Client: My target is NfuA, an Fe/S biogenesis protein from Baumannia cicadellinicola: MIIITDTAQKYLTTLLAKQKSGTQIRVLVLNPGTPIAECSLSYCPIDTVTKKDIKLEFDQFCVYVDQLSTSYLEDALIDCVLDELGTQLIIQAPHLIEKIDSNTPLLERVNQIILSCINPQLANHGGKVTLITITEDMFAIIQFSGGCNGCSMVSYTLKEHIEKKLLQLFPELKGVKDLTQHNHSQYSFY

My starting minibinder is: SIERYWIRFRRSLYNLSPRSAEYRRRVREFFRRRGVEFRIEGDTLYVRVDGRELMYLLARQRYYYQ

Structure prediction before any mutation:
């Protein structure tokens, strides 16, 4: 069941009042139950509702969700907060993305954080990081890449922030090593 | 589709306010780079795809951190 706070319901009602009569809300889900799961809010014109949609009724509007997505949106929260930039919607979905637990091997846990948290932020800078391995002495070996190798978009400060975040999230790690450049092979075997 | 690319791209906007200049700059660059007709009005993003108009509500995403 999706939870929409009273403040968010009032705000959404004001937004809907600016749209065509009969327009409602839709919550979309992509890749549910994976590290790359996404959800978003959109307007839902009445003529786009299908038999596969589940209707969630709220005081002033309805929310439509594809029936196959509903379990992944359990305890999802749509809230509205005010900050120095004004009123903004917030969406949380605790069951949308596979949670990292202690039973998952460390390499998989680190890779899930890289895919779900680190790489999306690096994409803003044209970059990407890949987990190569975790050594037997508990160092994570990572490699930065992007549209342009050697691009200054991945600065030392940004690398240090990523390394610090990984060490904070995974106390099992002793360190992080950046494989900034492969040694050029002196000999191609074939 | 552009719709799958847009929803995936929003992951890179993690925890940015939709009202911030940086958020809006990145969104505009995303659609301009792809030659897609779009506009932003308040918290609503309008995108024209294959003769249809899609309407998204811009929200701050908090589902990547526990």
């Amino acid at each position: 069941m999706i939870i929409i706070t009273d403040t968010a319901q009032k705000y959404l009602t004001t937004l809907l009042a600016k749209q065509k009569s009969g327009t409602q809300i839709r919550v979309l889900v992509l890749n549910p139950g994976t590290p790359i799961a996404e959800c978003s809010l959109s307007y839902c014109p009445i003529d786009t509702v299908t038999k596969k949609d589940i209707k969630l009724e709220f005081d002033q509007f309805c929310v439509y969700v594809d029936q196959l997505s509903t379990s992944y949106l359990e305890d999802a929260l749509i809230d509205c907060v005010l900050d120095e930039l004004g009123t903004q919607l917030i969406i949380q979905a605790p069951h949308l993305i596979e949670k990292i637990d202690s039973n998952t091997p460390l390499l998989e846990r680190v890779n899930q954080i890289i895919l779900s948290c680190i790489n999306p932020q690096l994409a803003n800078h044209g970059g990407k990081v890949t987990l190569i391995t975790i050594t037997e002495d508990m160092f994570a070996i990572i490699q930065f890449s992007g549209g342009c190798n050697g691009c200054s978009m991945v600065s030392y400060t940004l690398k240090e922030h990523i390394e610090k975040k990984l060490l904070q999230l995974f106390p099992e790690l002793k360190g992080v090593k950046d494989l900034t450049q492969h040694n050029h092979s002196q000999y191609s075997f074939y | 589709s552009i719709e799958r690319y847009w929803i995936r791209f929003r992951r890179s906007l993690y925890n940015l306010s939709p009202r911030s200049a940086e958020y809006r700059r990145r969104v505009r660059e995303f659609f301009r780079r792809r030659g897609v007709e779009f506009r932003i009005e308040g918290d609503t993003l309008y995108v024209r795809v294959d003769g249809r108009e899609l309407m998204y509500l811009l929200a701050r995403q908090r589902y990547y951190y526990q």

How does it sit?

Consultant: In the binder's first helix, Ile7 rests against target Leu30 and Glu38, and Arg11 forms a salt bridge with that glutamate. The binder's third strand pairs with the backbone of target Leu41 and Tyr43, while the following loop and fourth strand pair with target Leu89 and Ile91. All structures and outcomes here are computed, not measured.

Client: What happens with S12E, M55I and A59W?

Consultant: Predicted binding is about the same, so the start remains the baseline. The binder's loop residue Trp59 reaches beyond target Leu89 to Leu41, Ile91 and their neighbors, but the pose shifts and binder positions 12 and 55 lose hydrogen bonds. Gains and losses may cancel.

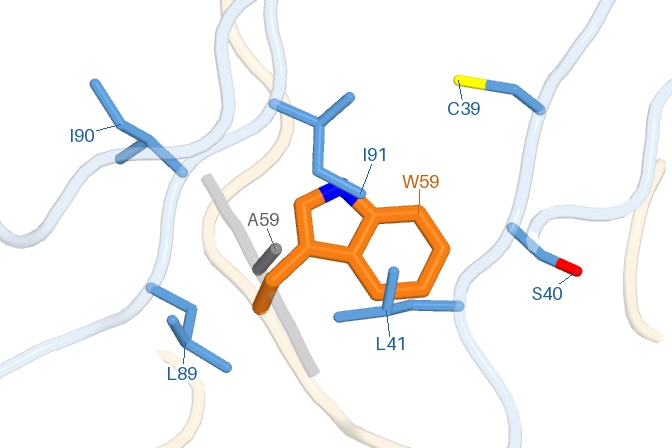
A59W beside target Leu41, Leu89 and Ile91, with the old side chain gray, the new one orange and target residues blue. Each close-up shows one of several predicted models, with close polar atoms joined by dashes; the description keeps to bonds found in a majority of the models.

Client: And I7F, S12T and Y56I?

Consultant: Expect a weaker binder. The original residues touched target Leu30, Pro120 and Ser42, respectively, but this variant cannot be placed reliably, so the cause is unclear.

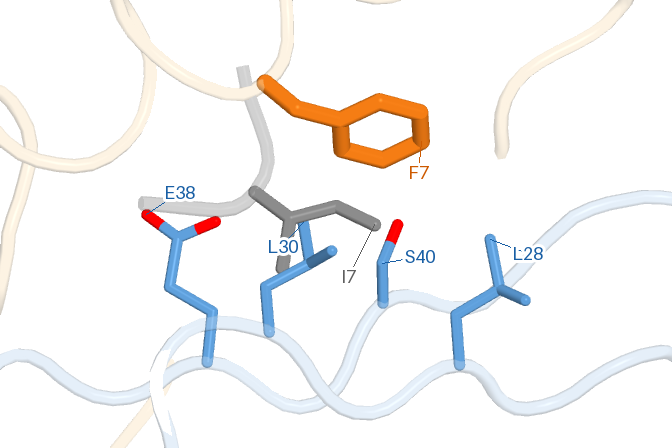
I7F with target Leu28, Leu30, Glu38 and Ser40.

Client: What about R10M, Y56S and L57W?

Consultant: This is expected to be a far weaker binder. Binder Arg10 hydrogen-bonded to target Cys39, and binder Leu57 lay against target Leu41 and Tyr43. Tryptophan may be too bulky there, but the new pose is too uncertain to tell.

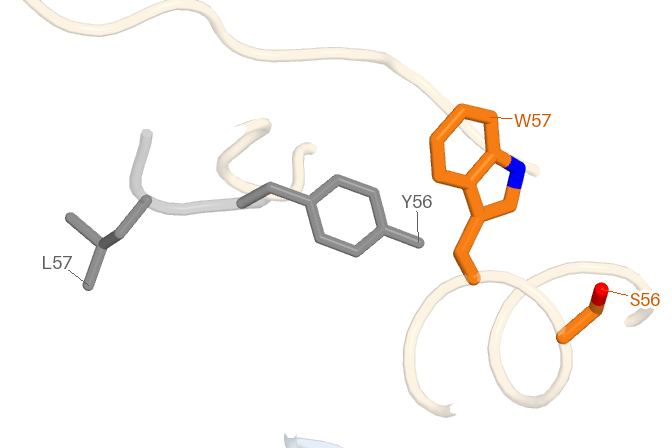
L57W and Y56S, with the old binder overlaid on the new pose and no target residue near enough to draw.

Client: What does L57I do alone?

Consultant: It gives what should be a stronger binder, by prediction, and becomes the baseline. This third-strand residue keeps its backbone bond to target Leu41 and its contact with target Tyr43. Isoleucine's branching favors strands, which may explain a gain that the unchanged local contacts do not.

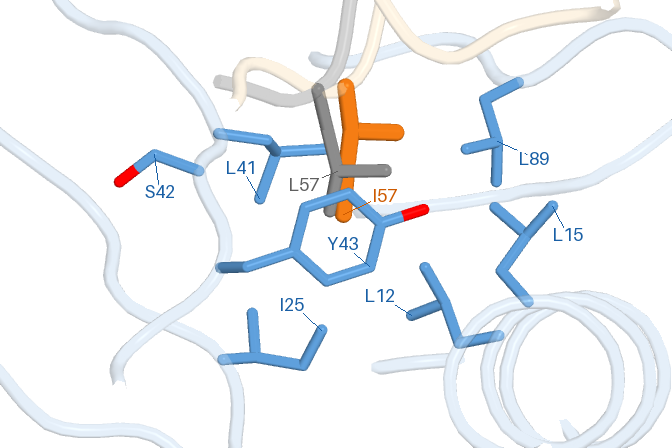
L57I among target Ile25, Leu41, Ser42 and Tyr43.

Client: How do R4E, I7V and Y14E fare?

Consultant: A far stronger binder is expected, and all three carry forward. Binder Arg4 only grazed target Leu30; glutamate settles against it, hydrogen-bonds to target Asn31 and forms a salt bridge with target Lys165. The binder's smaller Val7 trades target Leu28 for Ser40, while its Glu14 just reaches target Gln88. The pose shifts too, and no single edit can take the credit.

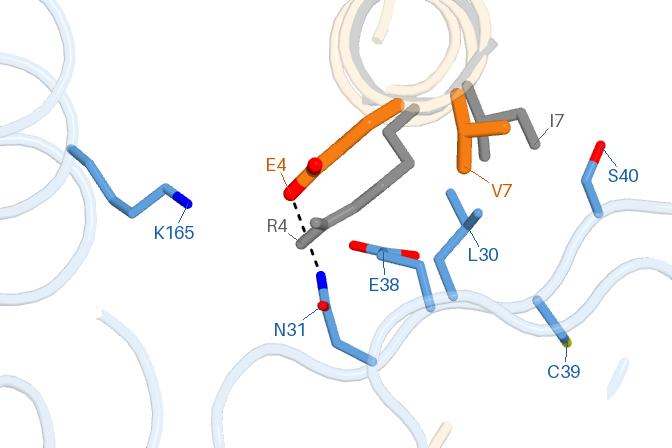
I7V and R4E near target Leu30, Asn31, Glu38 and Lys165, with the old binder overlaid on the new pose.

Client: What about E4R, I57L and Q61M?

Consultant: The prediction is a weaker binder. Binder position 4 loses its bonds to target Asn31 and Lys165, and position 57 loses target Leu41. These reversions probably outweigh any benefit from the wider nonpolar contact of binder Met61.

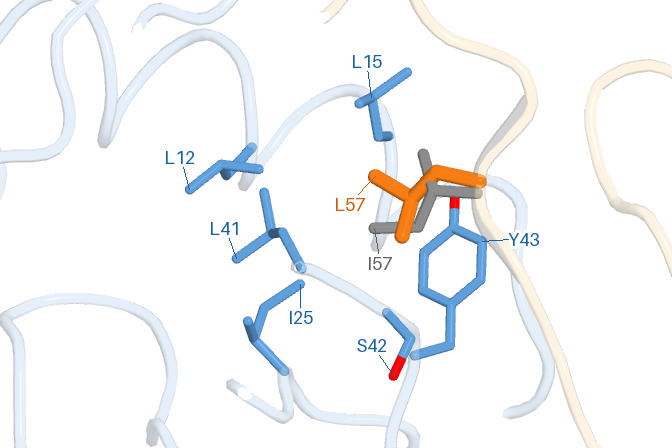
I57L beside target Leu41, Ser42 and Tyr43.

Client: And Q61M with R10Q and L54Y?

Consultant: That is expected to be a slightly stronger binder, and it becomes the baseline. On the binder's fourth strand, Met61 extends from target Leu89 to Leu41 and Ile91, a greasy patch that plausibly suits methionine better than glutamine. Binder position 10 gives up its hydrogen bond to target Ser40, and binder Tyr54 makes no lasting contact.

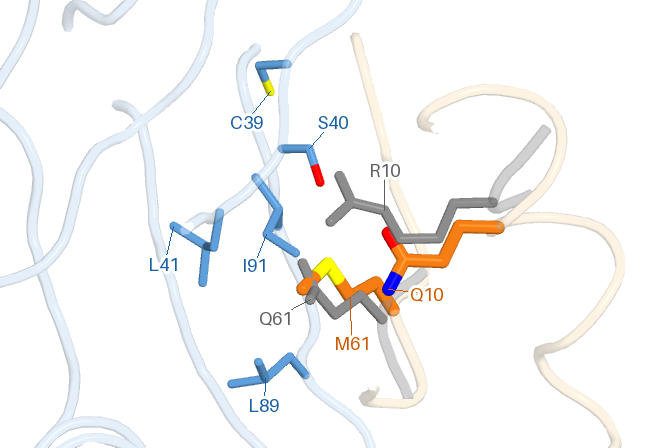
Q61M and R10Q with target Ser40, Leu41, Leu89 and Ile91.

Client: What comes of E4L, R11H and Y63S?

Consultant: A slightly stronger binder is predicted, so these are kept. Binder Leu4 lies against target Leu30 and Glu38. Yet the salt bridges from binder positions 4 and 11 vanish, and serine loses most of the tyrosine's contact with target Cys39, Ser40 and Ile91. The contacts do not readily explain the gain.

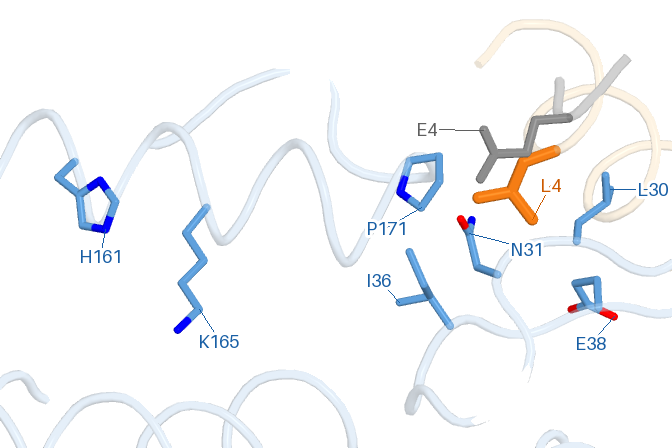
E4L near target Leu30, Asn31, Glu38 and Lys165.

Client: What about M61H alone?

Consultant: Expect a far weaker binder. Histidine leaves target Leu41 and Leu89 and hydrogen-bonds to target Glu38 and Cys39. The pose shifts, and binder Leu4 loses its contacts. Polar bonds apparently cannot replace coverage of that hydrophobic patch.

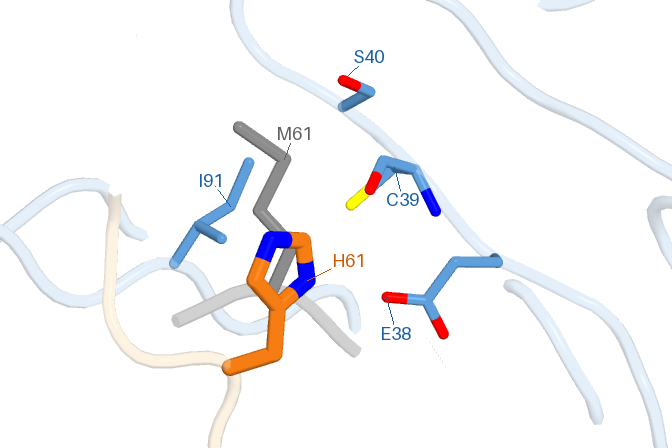
M61H with target Glu38, Cys39 and Ile91, the old binder overlaid on the new pose.

Client: And R33D?

Consultant: Expected binding hardly changes, and the baseline stays. Neither residue makes lasting target contact from the binder's second helix, probably why reversing the charge matters little.

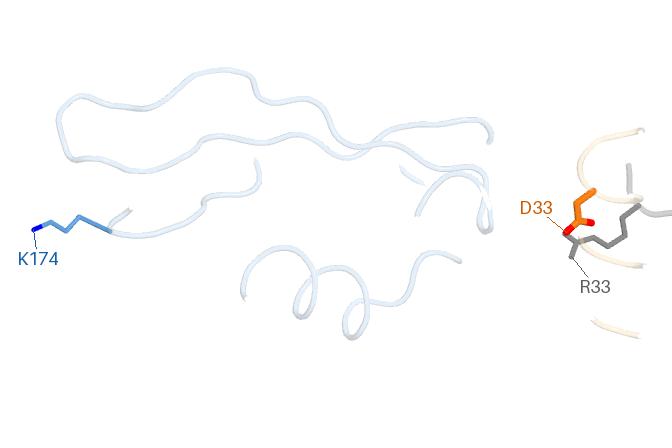
R33D with target Lys174.

Client: How does the trial with M55I, S63H and Q66N go?

Consultant: It is expected to yield a weaker binder. Binder Ile55 keeps its backbone bond to target Tyr43 but lacks methionine's reach to target Gln19. Binder His63 gains a bond to target Cys39, while binder Met61 loses target Leu41; the terminal residue remains loosely engaged. Either loss could contribute.

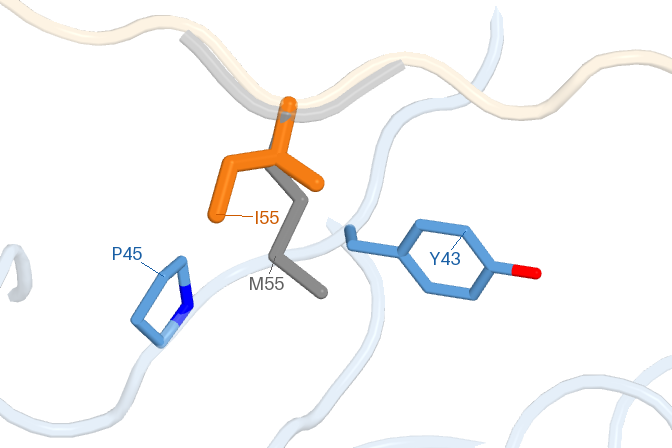
M55I beside target Tyr43 and Pro45, with the old binder overlaid on the new pose.

Client: What about V7H, R33W and D43W?

Consultant: A far weaker binder is predicted. Binder His7 hydrogen-bonds to target Ser40 but gives up valine's contact with target Leu30 and Glu38. Binder Trp43 cannot maintain the loop's salt bridge to target Lys18. Both are plausible costs, whereas binder Trp33 stays off the interface.

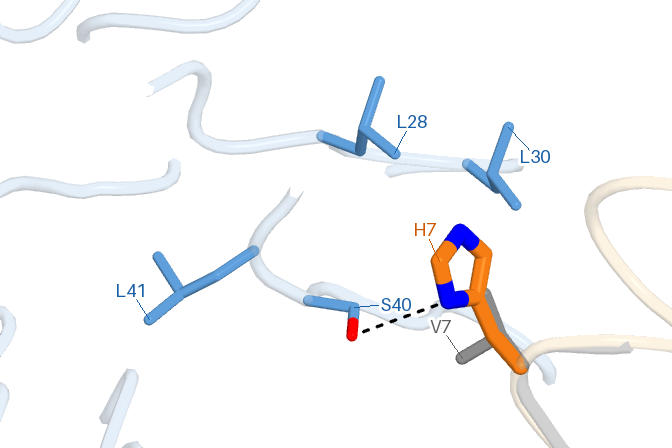
V7H near target Leu28, Leu30 and Ser40, with the old binder overlaid on the new pose.

Client: And R60N, M61L and Y65Q?

Consultant: These are expected to make a far weaker binder. In a shifted pose, binder position 60 loses its salt bridge to target Asp83, and binder Leu61 leaves the hydrophobic patch for target Ser40. Binder Gln65 retains only target Ile97 from tyrosine's broad footprint. The effects cannot be separated.

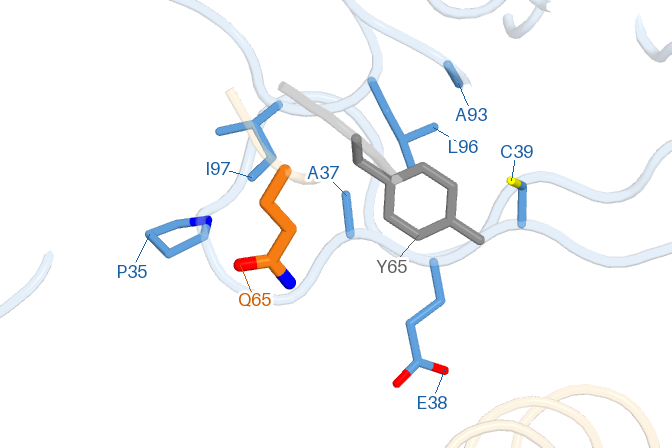
Y65Q among target Glu38, Cys39, Ala93, Leu96 and Ile97.

Client: What do L4N, M61Y and Q66Y do?

Consultant: Modelled binding is about level, so the baseline stands. Binder Asn4 keeps target Leu30 and bonds to target Asn31, and binder Tyr61 still covers target Leu41 and Leu89. Binder Tyr66 reaches new surface around target Gln112 and Ile113, without a net gain for the set.

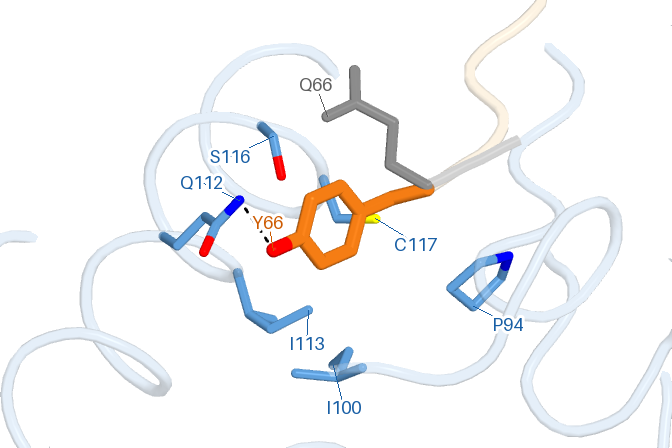
Q66Y near target Ile100, Gln112, Ile113 and Cys117, with the old binder overlaid on the new pose.

Client: What about Y64F?

Consultant: Neither a stronger nor a weaker binder is expected, and tyrosine stays. Both rings lie against target Ile90 and Gln92, with backbone bonds to target Ile91 and Ala93 intact, so the hydroxyl seems dispensable.

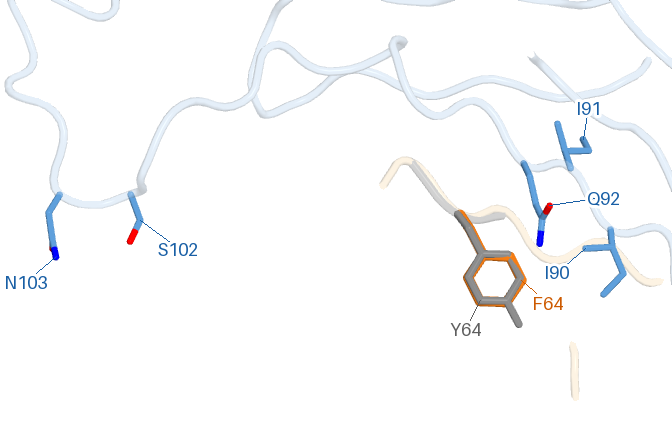
Y64F beside target Ile90, Ile91 and Gln92.

Client: Which design is best overall?

Consultant: The one carrying R4L, I7V, R10Q, R11H, Y14E, L54Y, L57I, Q61M and Y63S. It has a confidently modelled interface and is expected to be a far stronger binder than the start: SIELYWVRFQHSLENLSPRSAEYRRRVREFFRRRGVEFRIEGDTLYVRVDGREYMYILARMRSYYQ

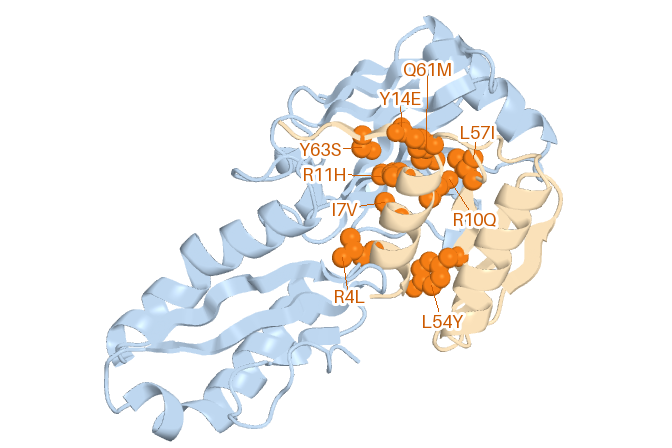
The final complex, with the target pale blue, the binder pale orange and side chains that differ from the start as orange spheres.

Client: So what does this target want?

Consultant: The predictions favor backbone pairing with target Tyr43, Leu89, Ile91 and Ala93, supported by nonpolar side chains around target Leu41. Single edits give the clearest evidence: isoleucine over leucine at binder position 57, and methionine over histidine at 61, where tyrosine also appears tolerated. Binder position 64 accepts tyrosine or phenylalanine.

Grouped edits suggest, less firmly, a small nonpolar residue at binder position 7 against target Leu30, with leucine, glutamate or asparagine rather than arginine at binder position 4. They also favor keeping the binder's long Met55, aromatic Tyr65, and charged Asp43 and Arg60, which meet target Lys18 and Asp83. The predictions argue against bulky rings at binder positions 7 and 57, removing those two salt bridges, and trading coverage of the hydrophobic patch for hydrogen bonds.